Nanobody design against a four helix bundle protein

The target is a four helix bundle protein from Bacteria candidate phyla.

Target sequence: MTTSNPLPEKALRFSIHAVQVCQKMIKQREYVLSKQLLKSATSIGANIEEAKYAQSKRDFLSKMNIALKEASETQYWIKVIRASGYGSDEVWNPLATEAHELTALLVAITKTLKRKLQLENDDHC

Starting nanobody, numbered sequentially along the chain: QVQLVESGGGSVQAGGSLRLSCVASGDTDSLDAMGWFRQAPGKEREGVAALIVPAGMTYYADSVKGRFTVSLDNAKNTVYLQMNSLKPEDTALYYCAASSTYIKDPLLAGNYDYWGQGTQVTVSA

The predicted pose of the binder on its target:
């Protein structure tokens, strides 16, 4: 894993970008879908931040799994909003790309953590 | 087994910058954390900066926040400490450390399994 954009930094930038997009939706009086997107999008970074205080590798993985689920939900809301005719590709393409990148990174991290935990369990068993 | 070799120490004037490097070799895939510690004469060894692998979570002592940056280049198995705005109180022997077990407090020296020989950093007024 390179260090140029670690997971916490990518998640924070995504959260800020999602806030900006949702603020534009709110100004256009879209309050329902924008709220769903905002909640799931900012929850990615919130769960990653909580992982800084994890008490074990298993606890750390649990927080990464929750962040991954929120990233998947975020991609779903972006698809719903785009299909409903809100905004343009110029708005949604960058945000969708960032959500995909976060999801891919979280998948890779959780896969690595699961493998390490499985090896530790095999040593105990 | 993991071997750690530091480099990049030296003498600089206050306000200057140095970049320390630590090359890890051996069973580096087993590492869960890497960090930088320092020890001034007559003082106990203290944590400076650390990171958790693979997510890239970083941790900093309050005394170095905003001035020091820890990073990892996985391709080279090398952890860096970029030290900016150096002060005379940063003068110390700097050690690279690594652990193959989960560390819930990455700035505590007692949690680390592997240690380098240290590299001297001297900051003159």
């Amino acid at each position: 894993m390179t260090t140029s954009n670690p997971l916490p930094e990518k998640a924070l930038r995504f959260s800020i970008h999602a806030v900006q997009v949702c603020q534009k939706m709110i100004k256009q009086r879209e309050y329902v879908l924008s709220k769903q997107l905002l909640k799931s999008a900012t929850s990615i970074g919130a769960n990653i931040e909580e992982a800084k205080y994890a008490q074990s590798k298993r606890d750390f993985l649990s927080k990464m799994n929750i962040a991954l689920k929120e990233a998947s939900e975020t991609q779903y809301w972006i698809k719903v909003i785009r299909a409903s005719g809100y905004g343009s590709d110029e708005v949604w393409n960058p945000l969708a790309t960032e959500a995909h990148e976060l999801t891919a990174l979280l998948v890779a991290i959780t896969k690595t953590l699961k493998r390490k935990l499985q090896l530790e369990n095999d040593d105990h068993c | 087994q993991v071997q750690l070799v530091e480099s990049g120490g030296g003498s600089v004037q206050a306000g200057g910058s140095l970049r320390l490097s630590c090359v890890a070799s051996g069973d580096t895939d087993s590492l869960d954390a890497m960090g930088w510690f320092r020890q001034a004469p007559g003082k106990e060894r203290e944590g400076v900066a650390a990171l958790i692998v693979p997510a890239g979570m970083t941790y900093y002592a309050d005394s170095v926040k905003g001035r020091f940056t820890v990073s990892l280049d996985n391709a080279k198995n090398t952890v860096y400490l970029q030290m900016n705005s150096l002060k005379p109180e940063d003068t110390a022997l700097y050690y690279c450390a690594a652990s193959s077990t989960y560390i819930k407090d990455p700035l505590l020296a007692g949690n680390y399994d592997y240690w380098g020989q240290g590299t001297q950093v001297t900051v003159s007024a």

Nothing here has been measured, as all structures and effects on binding are computed predictions.

Round 1 makes Pro54→Ile/Met57→Ile in the nanobody's CDR2. Pro54 rests against target Ile109 and Thr112, and Met57 against target Pro8, Ile48 and Phe60. Once both mutations are in the sequence, affinity is predicted to be higher, and the variant becomes the current lead. Ile54 additionally reaches target Leu113, Ile57 trades target Ile48 for Lys52, and binder Ile52 meets target Phe60, although binder Leu31 and Ala55 lose contacts. Branched hydrophobic side chains probably suit this largely nonpolar surface, but the credit cannot be divided between them.

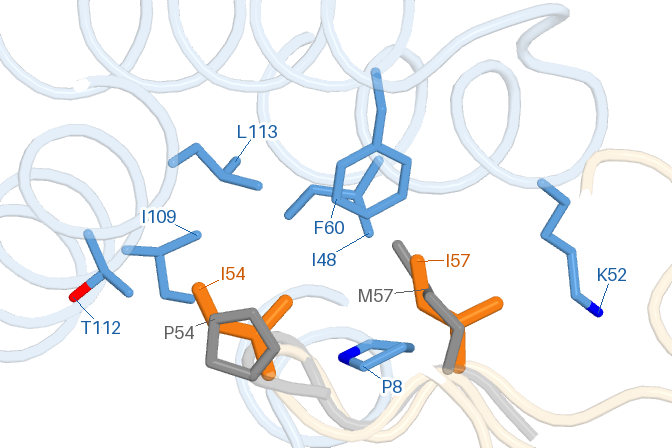
Pro54→Ile/Met57→Ile, with old side chains gray, new ones orange, and target residues including Pro8, Phe60, Ile109 and Leu113 blue. Here and below, any dashes link polar atoms that lie close in one sampled model; some don't hold up in repeat predictions, and the text doesn't count them.

Round 2 tries Leu31→Ile in CDR1, where the leucine only grazes target Lys116. If this mutation goes ahead, the current lead is expected to be roughly matched as a binder, so Leu31 stays. Isoleucine grazes the same lysine, which suggests that the difference in branching matters little here.

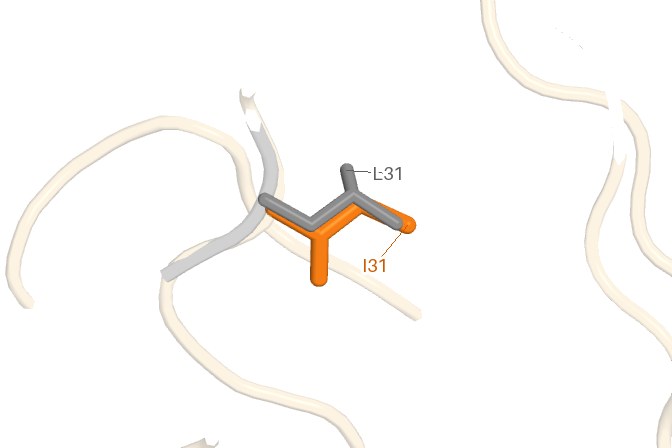
Leu31→Ile, with no target residue near enough to be drawn.

Round 3 makes Lys104→Gly in CDR3, where the lysine lies against target Gln55. According to the prediction, the variant binds worse than the current lead. Glycine only brushes target Ala54 and Gln55, binder Tyr102 loses its hydrogen bond and packing with target Ala54, and binder Ile52 leaves target Phe60. Glycine may both remove a contact and loosen the surrounding loop.

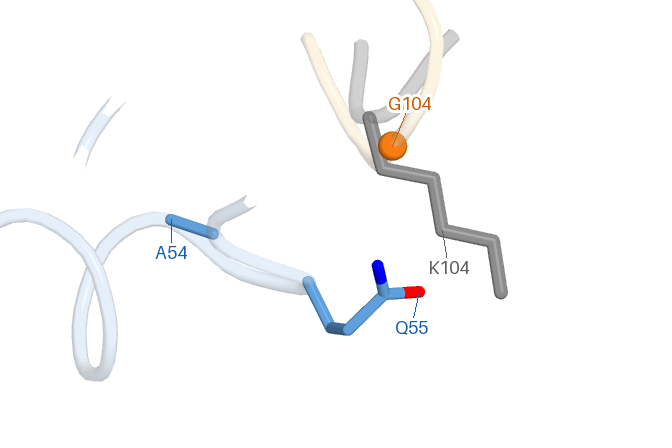
Lys104→Gly beside target Ala54 and Gln55.

Round 4 tests Asp29→Lys/Asp32→Leu in CDR1. Asp29 skims target Lys116, while Asp32 forms salt bridges with target Lys57 and Lys116 and sits near the like-charged Glu120. Against the current lead, the variant's computed binding is judged far worse. It cannot be placed reliably on the target, so its contacts are unknown. Removing two negative charges and adding a positive one beside two target lysines is a plausible cause.

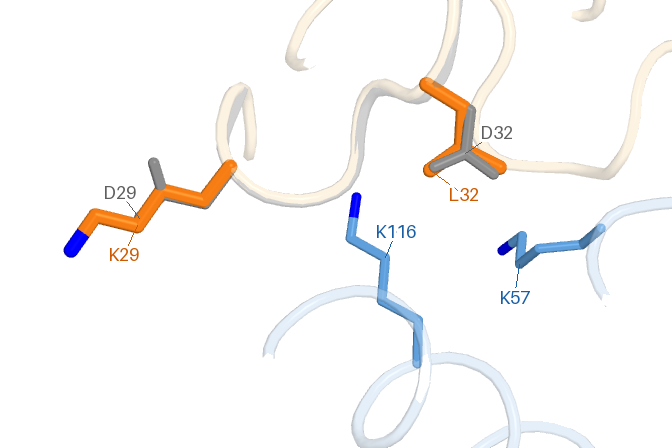
Asp29→Lys/Asp32→Leu laid onto the earlier design's pose, with target Lys57 and Lys116.

Round 5 combines Asp32→Gly/Ile54→Thr, changing the salt-bridging aspartate and the isoleucine that lies on target Ile109, Thr112 and Leu113. The pair is predicted to make the nanobody a far looser binder than the current lead. No dependable bound arrangement emerges. Glycine cannot pair with a lysine and threonine offers less nonpolar surface, so either or both could be responsible.

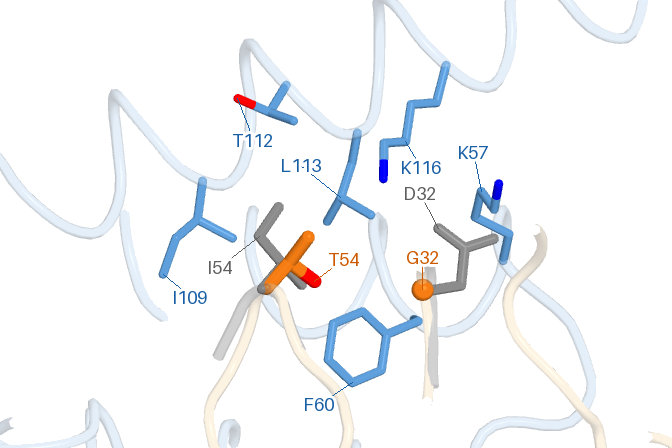
Asp32→Gly/Ile54→Thr laid onto the earlier design's pose, with target Lys57, Ile109, Thr112, Leu113 and Lys116.

Round 6 makes Tyr102→Trp in CDR3. The tyrosine hydrogen-bonds to the backbone of target Ala54 and lies along the stretch from Ala54 to Lys57. The predicted effect on binding, judged against the current lead, is an improvement, and Trp102 is carried forward. Tryptophan keeps the hydrogen bond and packs against target Ser56, Lys57 and now Phe60, while binder Asp29 gains a backbone hydrogen bond to target Lys116. The larger ring probably helps by reaching the phenylalanine while still offering a hydrogen bond donor.

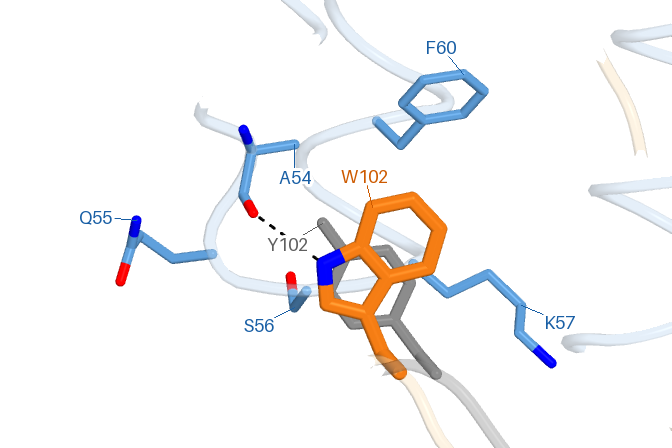
Tyr102→Trp with target Ala54, Gln55, Ser56, Lys57 and Phe60.

Round 7 tries Gly56→Ala/Tyr59→Gly in CDR2. Gly56 lightly touches target Pro6 and Pro8, and Tyr59 leans on target Lys52 and hydrogen-bonds to its backbone. With these mutations in the sequence, affinity is expected to be much lower than the current lead's. Ala56 touches the prolines just as lightly, and Gly59 holds no lasting contact. Binder Ile54 also leaves target Ile109, and a backbone hydrogen bond between binder Ala55 and target Leu7 disappears. Losing the tyrosine seems the likelier cause, though it is not tested alone.

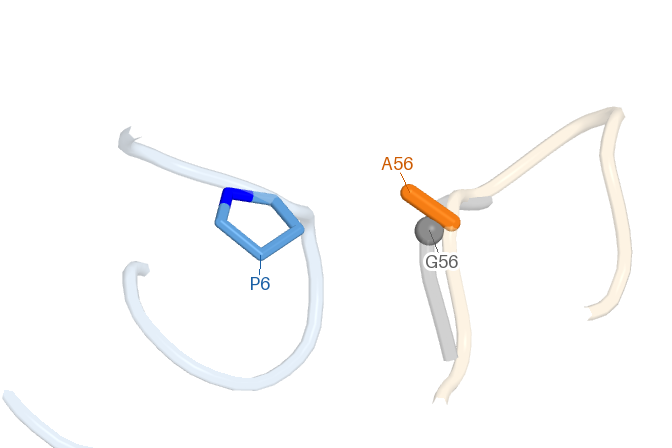
Gly56→Ala beside target Pro6.

Round 8 makes Tyr59→Leu/Trp102→Pro, replacing the aromatic residues that hydrogen-bond to the target backbone at Lys52 and Ala54. If the pair goes ahead, the current lead is predicted to remain by far the better binder. The variant's position on the target is uncertain. Neither new side chain can donate a hydrogen bond, and proline may also distort CDR3.

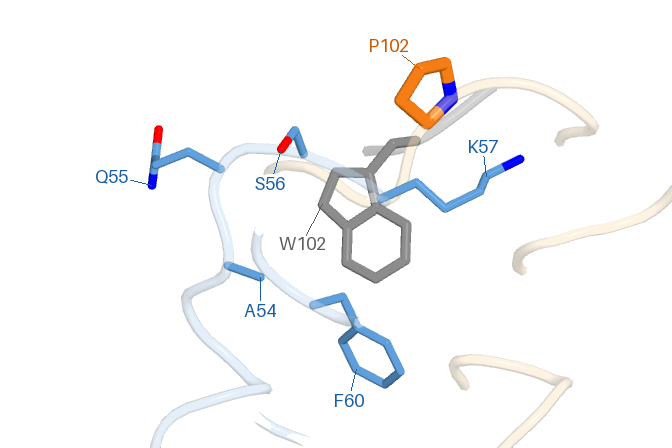
Trp102→Pro with target Ala54 to Lys57 and Phe60.

Round 9 tests Asp29→Gln/Ala55→Pro. The backbone of Asp29 bonds to target Lys116, while Ala55 touches target Leu7 and Phe60 and shares a backbone hydrogen bond with that leucine. According to the prediction, this variant binds less well than the current lead. Gln29 only grazes the lysine. Pro55 sits against target Phe60 and Ile109, which binder Ile52 and Ile54 respectively give up, and the bond to Leu7 is gone. Proline's lack of a backbone NH could explain that loss, though Gln29 may contribute to the outcome too.

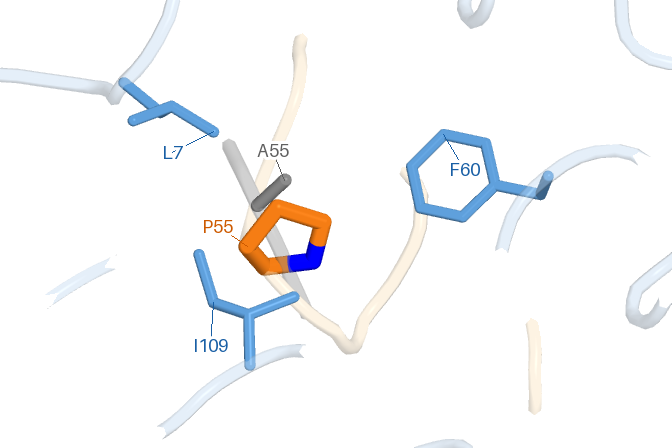
Ala55→Pro with target Leu7, Phe60 and Ile109.

Round 10 combines Ile57→Phe/Trp102→Tyr. Ile57 contacts target Pro8, Lys52 and Phe60, and Trp102 also reaches Phe60. Compared with the current lead, the variant's modelled binding is judged far worse. Phe57 adds target Ile48 and Ala51 to its contacts, but neither Tyr102 nor binder Ile52 packs against target Phe60, and binder Asp29 loses its backbone bond. Undoing round 6 probably accounts for part of the drop, and the extra contacts of Phe57 do not make up for it.

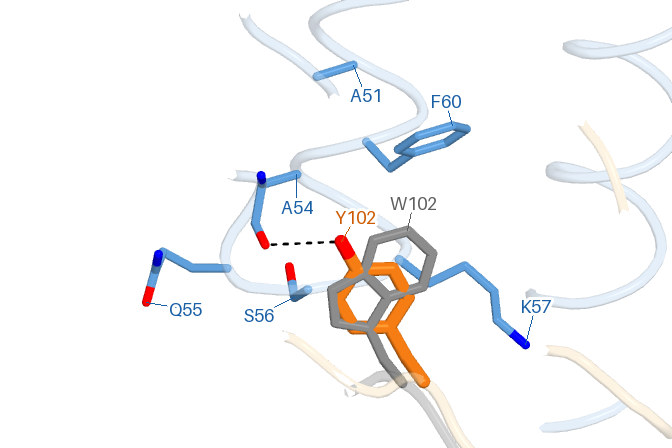
Trp102→Tyr with target Ala51, Ala54 to Lys57, and Phe60.

Round 11 makes Asp32→Phe/Tyr59→Trp. In the current lead, Asp32 pairs with target Lys57, and Tyr59 both packs and hydrogen-bonds at target Lys52. The mutations are expected to make the nanobody a much looser binder. Each new ring lies against the corresponding lysine, but the salt bridge and hydrogen bond are gone. Binder Ser100 gains a backbone bond to target Lys57, and binder Trp102 reaches target Gln55. These additions seem a poor exchange for the original polar interactions.

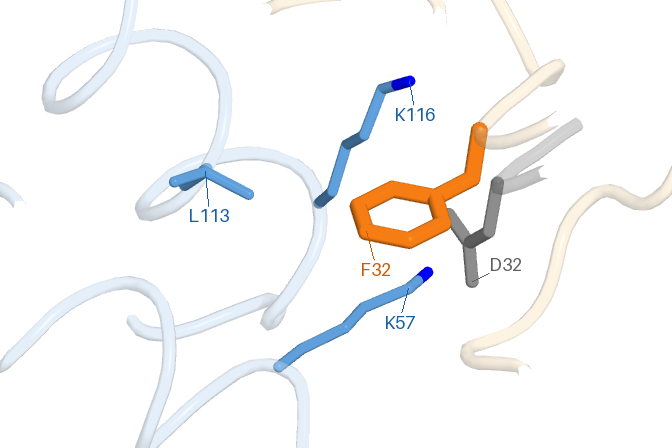
Asp32→Phe with target Lys57, Leu113 and Lys116.

Round 12 tries Trp102→Met/Lys104→Arg. Trp102 bonds to the backbone of target Ala54 and covers Ser56, Lys57 and Phe60, while binder Lys104 rests on target Gln55. The computed effect on binding, relative to the current lead, is a large reduction. Met102 covers the same residues without the hydrogen bond, and Arg104 only skims target Ala54 and Gln55. The missing bond, the missing flat ring and the lighter contact at 104 may all contribute.

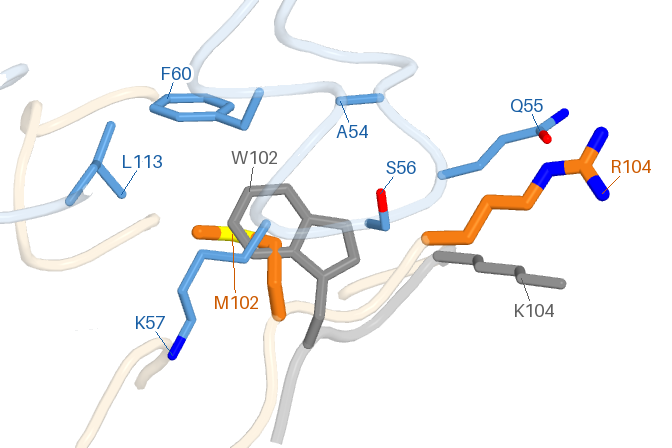
Trp102→Met/Lys104→Arg with target Ala54 to Lys57, Phe60 and Leu113.

Round 13 tests Ile54→Tyr/Gly56→Val. Ile54 now nestles among target Phe60, Ile109, Thr112 and Leu113, and Gly56 brushes target Pro6 and Pro8. Once both are changed, predicted affinity is lower than the current lead's. Tyr54 exchanges target Ile109 and Thr112 for Lys116, and Val56 presses on target Pro6. Binder Ala55 moves from target Leu7 to Ile109, losing its backbone bond, and binder Ile52 leaves target Phe60. The added bulk may shift how CDR2 sits.

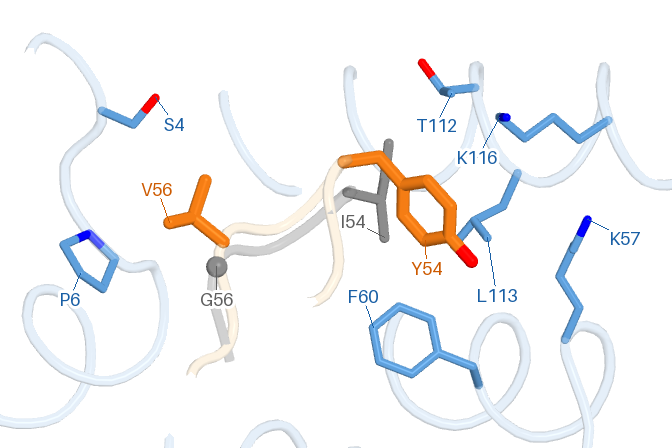
Ile54→Tyr/Gly56→Val with target residues including Pro6, Phe60, Leu113 and Lys116.

Round 14 makes Ile54→Asn/Trp102→Leu, changing two residues that both touch target Phe60. If this goes ahead, the current lead is expected to be much the stronger binder. The prediction settles on no trustworthy complex. Asparagine brings a polar amide to a mostly nonpolar patch and leucine lacks tryptophan's ring and donor, so both are reasonable suspects.

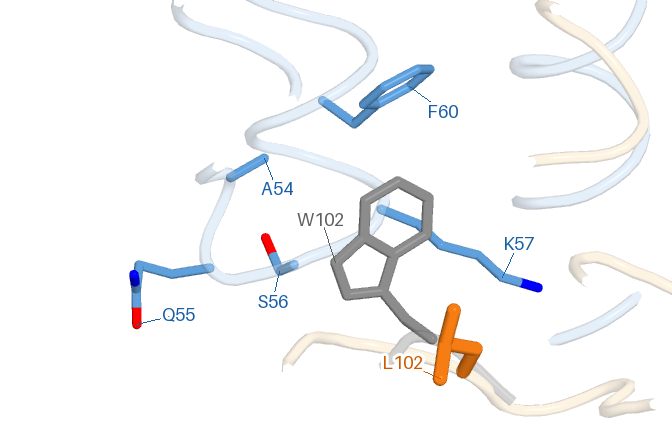
Trp102→Leu with target Ala54 to Lys57 and Phe60.

Round 15 combines Asp29→Asn/Asp32→Ala. Asp29 has its backbone bond to target Lys116, and Asp32 its salt bridge to target Lys57. According to the prediction, the variant binds far worse than the current lead. Neither new residue stays in contact with the target. Binder Trp102 loses its bond to target Ala54, although binder Lys104 gains one to target Gln55. As in round 4, CDR1 appears to benefit from negative charge facing the lysines.

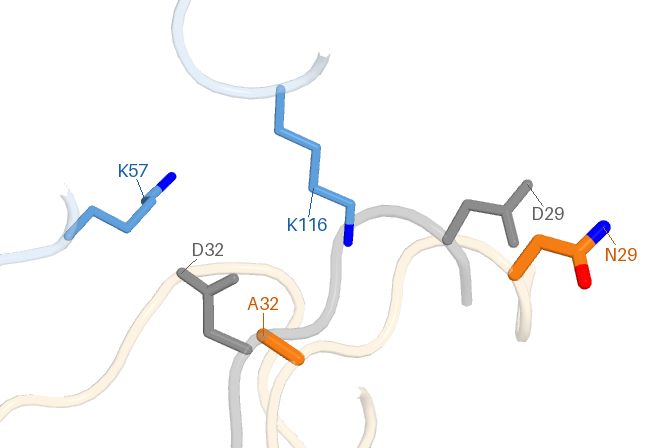
Asp29→Asn/Asp32→Ala with target Lys57 and Lys116.

Round 16 tries Ala33→Ser/Pro106→Lys, in CDR1 and CDR3, where neither original residue makes lasting contact with the target. Against the current lead, the variant's computed binding is judged better, and both mutations are carried forward. The new residues make no lasting contact either, so the contacts do not explain the gain. An indirect effect on loop shape is possible.

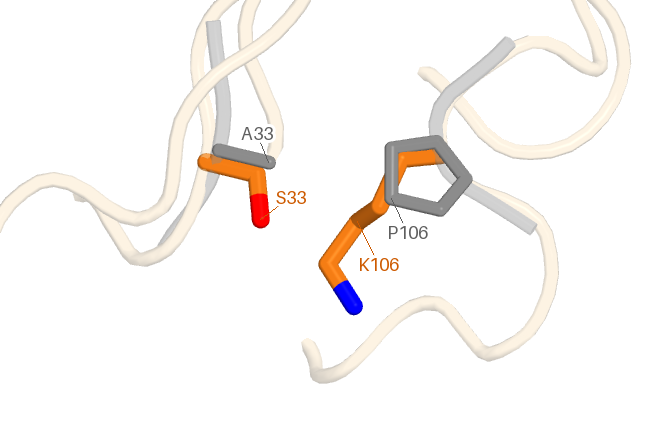
Ala33→Ser/Pro106→Lys, with no target residue near enough to be drawn.

Round 17 makes Leu31→Tyr/Asp32→Ile. In the current lead, the backbone of Leu31 bonds to target Lys116, and Asp32 again bridges target Lys57 and Lys116. The pair is predicted to make the nanobody a looser binder and is not kept. Tyr31 only grazes target Lys116, and Ile32 lies against target Lys57 with no charge to offer. The lost salt bridges and backbone bond are the likely cost.

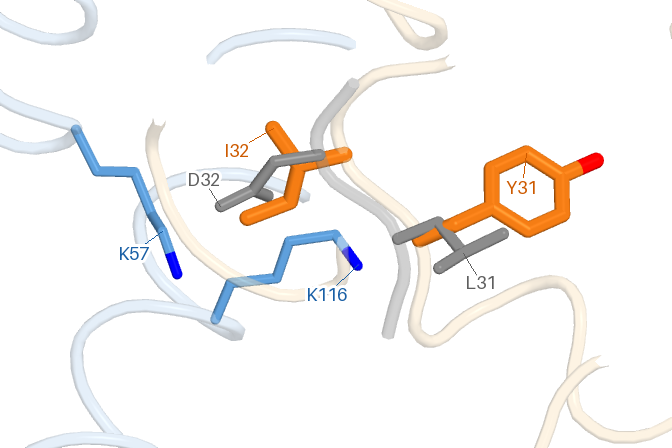
Leu31→Tyr/Asp32→Ile with target Lys57 and Lys116.

The best design overall is the lead from round 16, carrying Ala33→Ser/Pro54→Ile/Met57→Ile/Tyr102→Trp/Pro106→Lys. It is predicted to bind far better than the starting nanobody, and its interface is modelled with confidence.

Final sequence: QVQLVESGGGSVQAGGSLRLSCVASGDTDSLDSMGWFRQAPGKEREGVAALIVIAGITYYADSVKGRFTVSLDNAKNTVYLQMNSLKPEDTALYYCAASSTWIKDKLLAGNYDYWGQGTQVTVSA

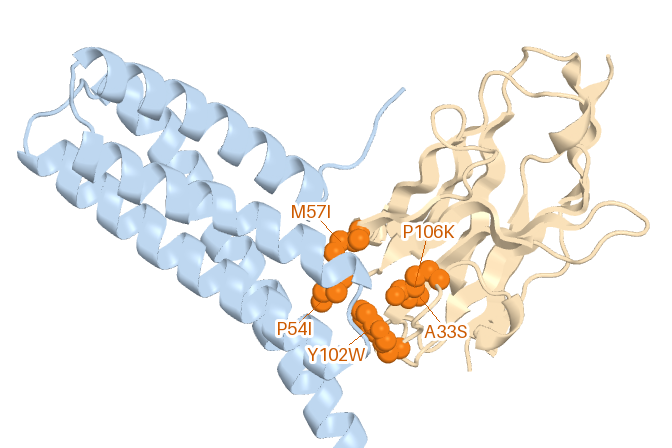
The whole final complex, with the target pale blue, the binder pale orange, and side chains that differ from the start as orange spheres.

For this target, the predictions favor compact hydrophobic side chains in CDR2. Binder Ile52 and Ile57 meet target Phe60, binder Ile54 covers target Ile109 and Thr112, and binder Ala55 pairs its backbone with target Leu7. They also favor aromatic residues that hydrogen-bond to the target's backbone, namely Tyr59 at target Lys52 and Trp102 at target Ala54. The tryptophan, which also reaches target Phe60, is the only gain traced to a single mutation. In CDR1 the preference is for an acidic residue at 32 facing target Lys57 and Lys116, supported by backbone bonds from binder positions 29 and 31. Binder Lys104 is favored against target Gln55, and Ser33 and Lys106 help as a pair for reasons that remain unclear.

The predictions argue against removing the charge at binder position 32, putting polar residues at 54, adding bulk at 54, 56 or 57, and giving up the hydrogen bonds at 59 and 102. They also disfavor proline at 55 or 102 and glycine at 59 or 104. Apart from Gly104, these warnings come from paired mutations, so each position's share is an inference.